Target, a bacterial 3-keto-5-aminohexanoate cleavage enzyme: MDNKIIITAAITGSVHIPTMSDYLPITPDQIVEDAVVAHEAGAAIAHIHVRNPENGLPTSSPELFMEVCSRIKARCNIVLLPTTGGGMNQTTEEKLIPIKQLKPEMCSFDPAPFNFGIFQLAGRFEKYKYDWEKDYLEMCKNVTFRPTFSDDMIYAKTFLEIETKPELEIYELGHISYVKWLLEENLLKTPVHLQFVFGPMVGWMTPSVKHLVLIHDEAIEVLGENNFTWSVAAGGRFQIPITTTAMAMGAKNVRVGLEDSIYAGKSILAKTSAEQVNIVKRIAKEFSLEPASSDEARQILGLKGLDKVNF

Starting design, a 72-residue minibinder: HGGMTPAEKKARLIELANRLNNYMEDFDYDDDRAIEIFVRALRTAVRALDAGDDIDEDDLDELEALIDELER

The site is largely helical. Its mostly nonpolar surface runs from Val209 and Val213, past Phe238 and Pro241, to Ile283 and Phe287, with charged residues alongside. The binder covers it with helices 1 and 2 and their connecting loop. Throughout, residues numbered above 200 are the target's and the rest are the binder's. All structures and reported effects come from prediction, not measurement. Each trial alters the baseline, the best design so far, and is compared with it.

Trial 1 makes M24F in helix 1, and the modelled interface improves. Met24 lies against the target's Phe238, Pro241 and Ile242; Phe24 keeps the first two and trades Ile242 for Val209. A broad, rigid ring probably fills this nonpolar patch better than a flexible chain. The mutation enters the baseline.

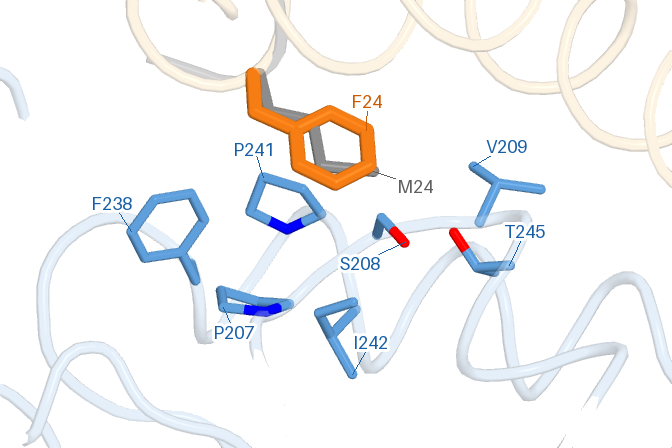
M24F near Val209, Phe238 and Pro241, with the old side chain gray, the new one orange and target residues blue. Throughout, dashed lines are the polar contacts of just the one model drawn; the text follows the consensus of the predictions, so the two can differ.

With the loop mutation F27V in trial 2, the modelled interface deteriorates sharply. Phe27 rests on Ile240 and Ile283, whereas valine makes no lasting contact, and nearby Tyr29 loses Ala264 and Gly265. The ring may both reach the target and hold the loop in position, and it is retained.

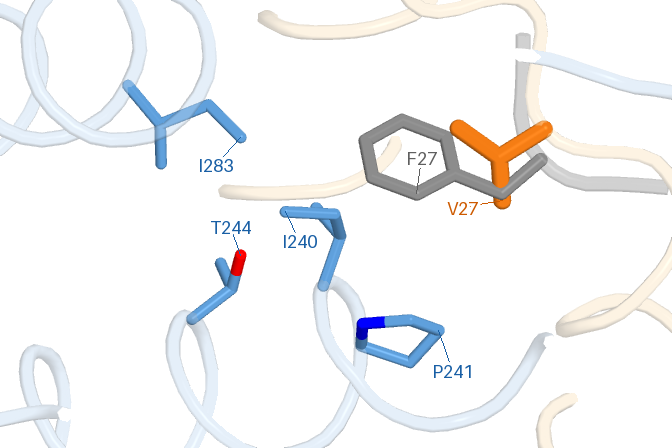
F27V beside the target's Ile240, Pro241 and Ile283.

Trial 3 combines L20R/E25K/L42F across both helices, and the modelled interface deteriorates severely. In the baseline, Leu20 grazes Val209, Glu25 forms a salt bridge with Arg237, and Leu42 sits against Thr244 and Thr245. The variant cannot be placed reliably, so its contacts are unknown. Repulsion between Lys25 and Arg237 or crowding at position 42 could contribute, but the effects cannot be separated. All three mutations are dropped.

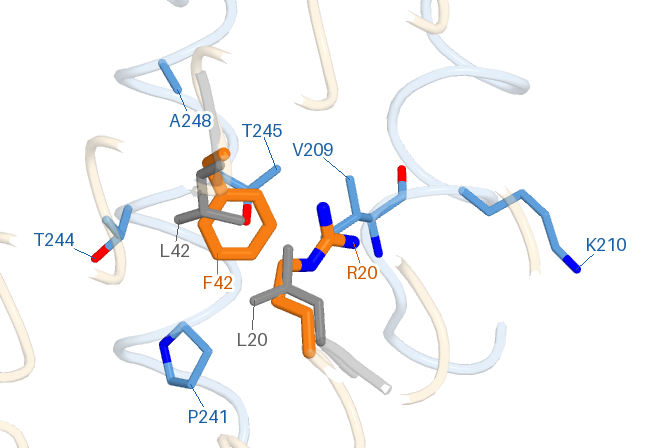
L42F and L20R, laid onto the earlier design's pose, near the target's Val209, Thr244 and Thr245.

In trial 4, N21A in helix 1 causes a large deterioration of the modelled interface. Asn21 touches Ser208 and hydrogen-bonds to the backbone of Val209, while alanine only brushes Val209 and Pro241. Ile14 gains Lys210, but Phe24 loses Val209, and Phe27 and Ile35 lose Ile283. These distant changes suggest that the amide helps seat the whole binder. Asn21 stays.

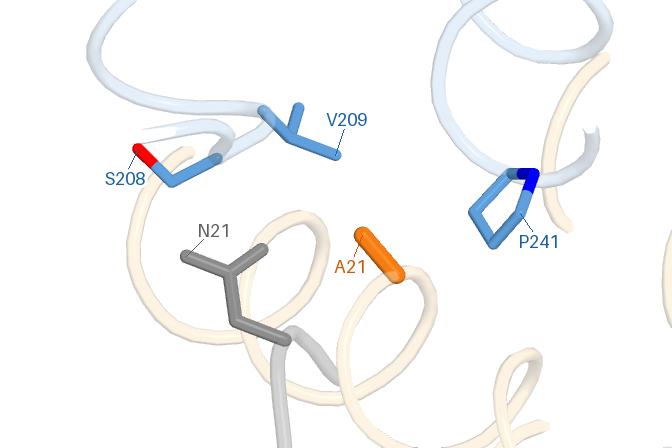
N21A with the target's Ser208, Val209 and Pro241.

Trial 5 introduces D50R in helix 2, and the modelled interface improves. Asp50 places a negative charge near the target's Asp217. Arginine forms a salt bridge there instead, hydrogen-bonds to His216 and lies against Val213; Phe24 also picks up Ile242. Turning repulsion into attraction is the likely benefit, and Arg50 is carried forward.

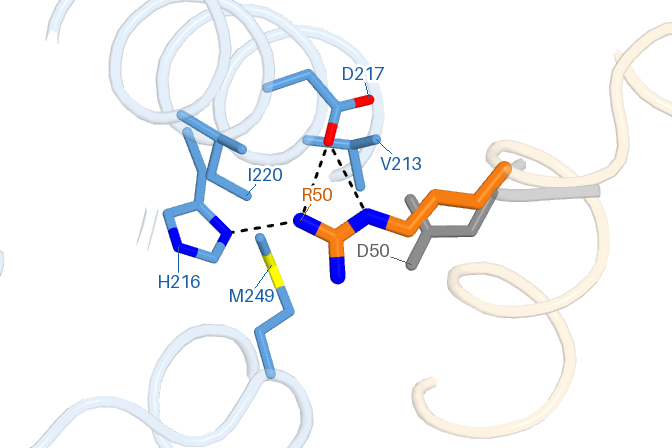
D50R facing the target's Val213, His216 and Asp217.

After L49I in trial 6, also in helix 2, the modelled interface deteriorates. Both isomers touch Val209 and Val213, so the local contacts do not explain the result, although Phe24 loses Ile242. Branching nearer the backbone may suit this helical position less well. The baseline keeps leucine.

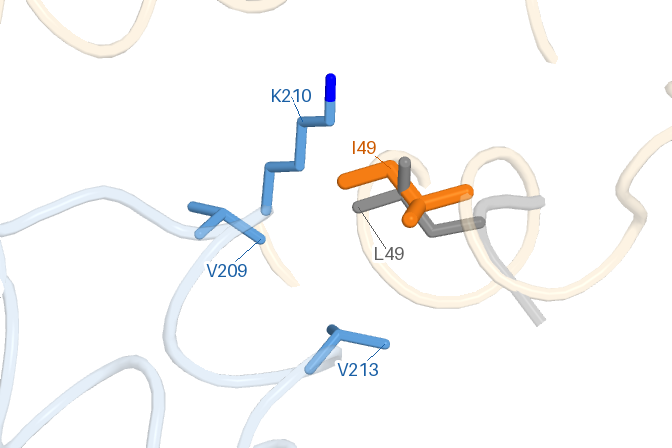
L49I near the target's Val209, Lys210 and Val213.

Trial 7 applies L20A/F24L/R43P, and the modelled interface deteriorates greatly. Ala20 gives up a marginal contact with Val209, Leu24 keeps only Pro241 of the ring's partners, and Pro43 loses arginine's contact with Phe287. New contacts appear elsewhere, including Leu42 with Val209, but Asn21 loses its hydrogen bond. Smaller side chains in helix 1 and a proline within helix 2 are both plausible causes. The set is discarded.

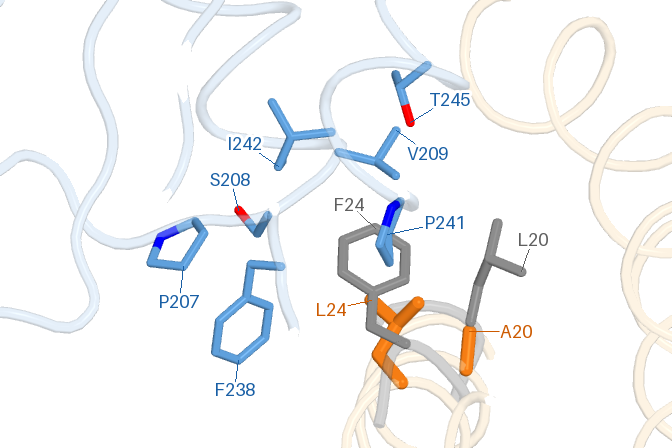
F24L and L20A near the target's Val209, Phe238, Pro241 and Ile242.

With I14E/E25P/V39I in trial 8, the modelled interface improves. In helix 1, Ile14 has no stable partner, whereas Glu14 forms a salt bridge with Lys210. Pro25 gives up glutamate's salt bridge with Arg237 but rests against that residue and Phe238; proline may be tolerated because the helix is about to end. In helix 2, Ile39 meets Glu286 and Phe287 as valine does. Elsewhere, Phe27 gains Pro241 and Glu36 loses Glu286. No single mutation can be credited, and all three join the baseline.

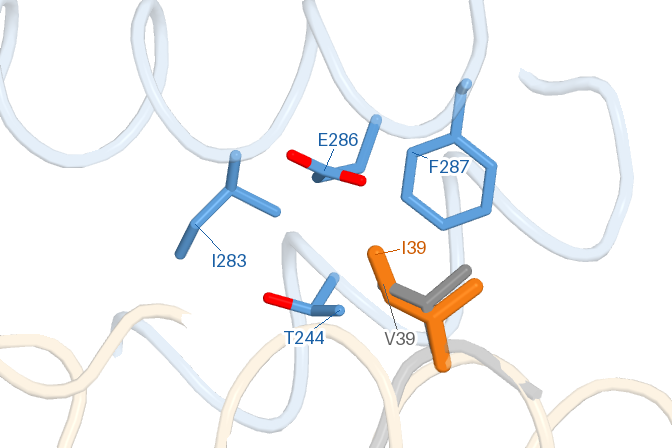
V39I beside the target's Ile283, Glu286 and Phe287.

Trial 9 makes L42F alone, and the modelled interface deteriorates sharply. Leu42, in helix 2, lies on Thr244 and Thr245; the ring keeps Thr244 but reaches Val209 and Pro241. Phe24 loses those same two residues and Phe238, meeting Arg237 and Lys266 instead. The two rings appear to compete for one patch, which may also bear on trial 3. Leu42 remains.

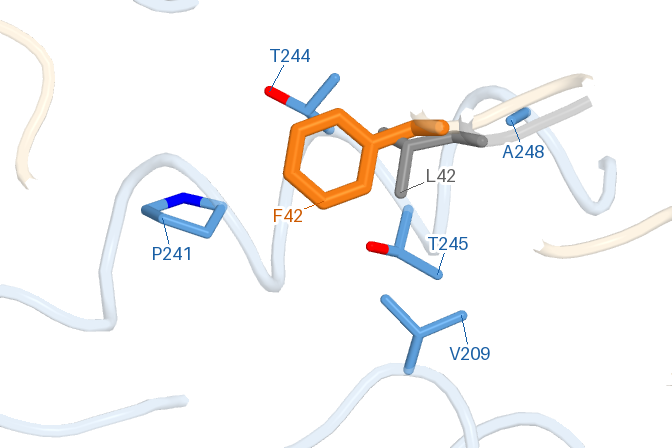
L42F among the target's Val209, Pro241, Thr244 and Thr245.

In trial 10, I39V/V46T/L49Y along helix 2 makes the modelled interface deteriorate. Each position keeps its partners: Glu286 and Phe287 at 39, Val213 and Met249 at 46, and Val209, Lys210 and Val213 at 49. However, Phe24 loses Ile242 and Arg50 loses Val213. Hydroxyl groups may suit this mostly nonpolar surface poorly, though the cause is not isolated. None of the mutations is kept.

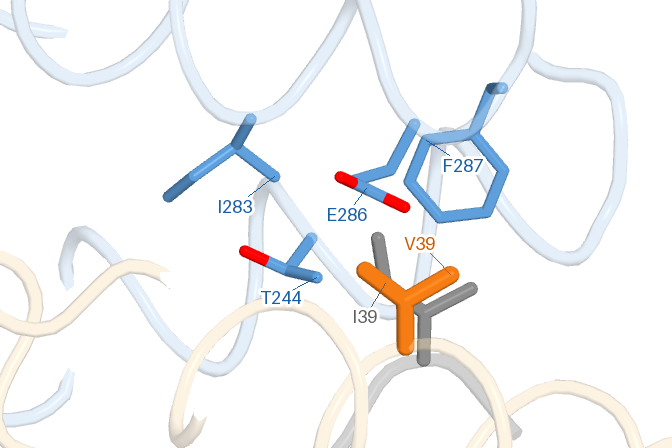
I39V next to the target's Ile283, Glu286 and Phe287.

Trial 11 brings together A17F/Y29A/R43K, and the modelled interface deteriorates. Phe17 in helix 1 reaches Val209 and Lys210, which alanine does not, while Leu49 loses Val209. Lys43 preserves the contact with Phe287. In the loop, Ala29 keeps its backbone hydrogen bond to Arg282 but loses tyrosine's contacts with Ile240, Ala264, Gly265 and Ile279, including a hydrogen bond to the Gly265 backbone. That loss is a plausible but unproven cause, and the baseline stands.

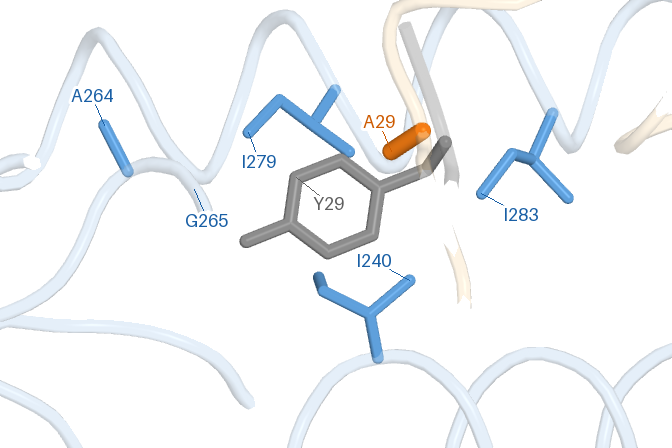
Y29A with the target's Ile240, Ala264, Gly265 and Ile279.

Under V46W in trial 12, the modelled interface deteriorates. Tryptophan touches Val213 and Met249 just as valine does, but Leu49, a turn along helix 2, loses Val209 and Val213, and Asp30 loses its salt bridge with Arg282. The bulky indole may prop the helix away from the target. Val46 is retained.

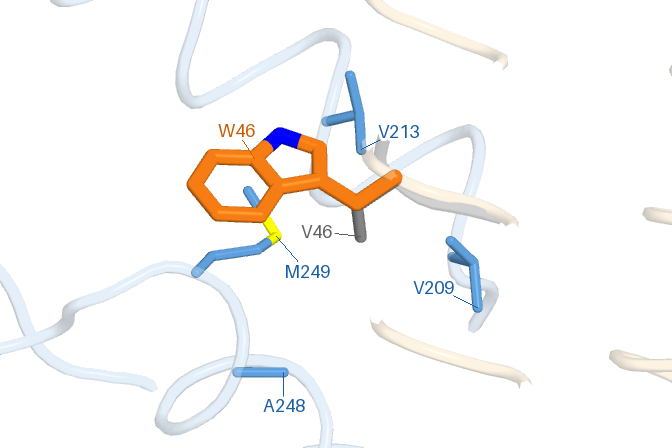
V46W near the target's Val213, Ala248 and Met249.

Trial 13 places A48L in helix 2 and leaves the modelled interface essentially unchanged. Neither side chain engages the target steadily, which probably explains the tolerance. Pro25 and Asp26 gain polar contacts with Arg237, while Asn21 loses its hydrogen bond to Val209. The mutation is not adopted.

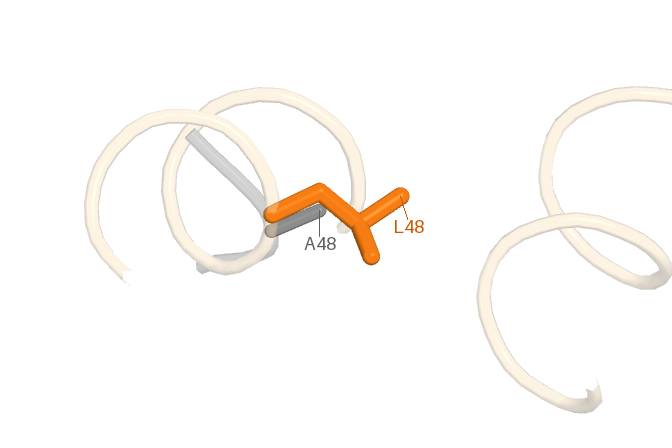
A48L, with no target residue close enough to be drawn.

With N21V in trial 14, the modelled interface deteriorates. Valine preserves the contact with Ser208, but its side chain cannot hydrogen-bond to Val209; Phe24 also loses Ile242, and Phe27 loses Pro241. The setback is milder than with alanine on an earlier baseline, suggesting that both size and the amide matter. Asparagine stays.

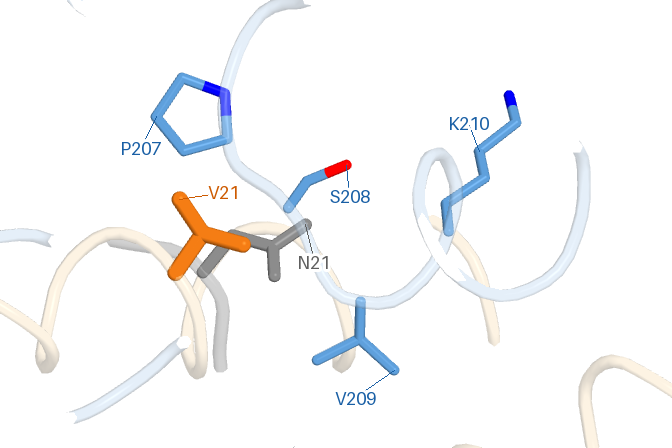
N21V beside the target's Ser208 and Val209.

Trial 15 makes A45V in helix 2, and the modelled interface holds about level. Alanine only skims Val209, whereas valine rests against it, and Glu14 adds close contact with Lys210. These additions seem too modest to matter, and the baseline keeps Ala45.

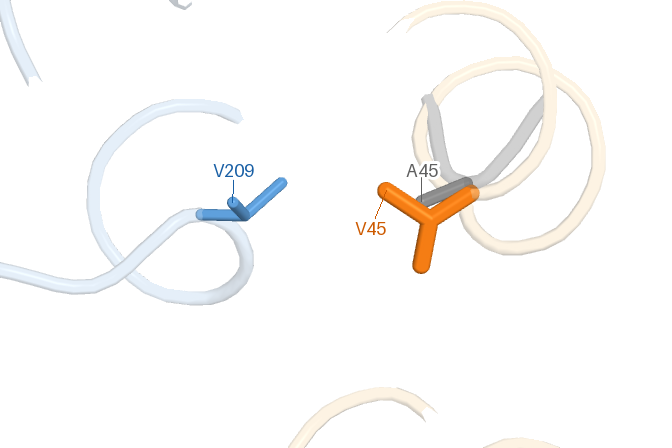
A45V with the target's Val209.

The best design overall comes from trial 8 and carries I14E/M24F/E25P/V39I/D50R. Its modelled interface is greatly improved over the start and is predicted with confidence.

Final design: HGGMTPAEKKARLEELANRLNNYFPDFDYDDDRAIEIFIRALRTAVRALRAGDDIDEDDLDELEALIDELER

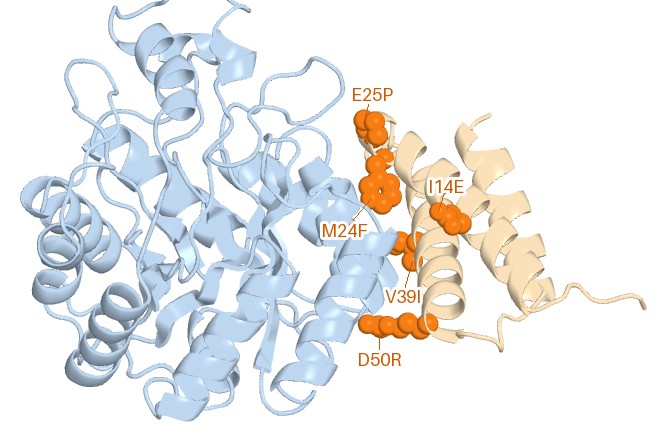
The final complex, with the target pale blue, the binder pale orange and side chains that differ from the start as orange spheres.

The predictions favor a closely fitted nonpolar core. It calls for aromatic rings at binder position 24, against Val209, Phe238 and Pro241, and at 27, against Ile240 and Ile283, and probably for tyrosine at 29. Along helix 2, Leu42, Val46 and Leu49 supply moderately sized aliphatic side chains, while Ile35, Phe38 and Ile39 make contacts that are not tested individually. The favored polar residues are asparagine at 21 for the Val209 backbone and arginine at 50 opposite Asp217. Glu14 opposite Lys210 is supported only in combination with Pro25 and Ile39.

The predictions disfavor replacing Asn21 with a small nonpolar residue, shrinking Phe27, placing large rings at 42 or 46, using isoleucine at 49 and leaving a negative charge beside Asp217. Proline within helix 2 is also suspect, and extra bulk at 45 or 48 brings no clear predicted gain.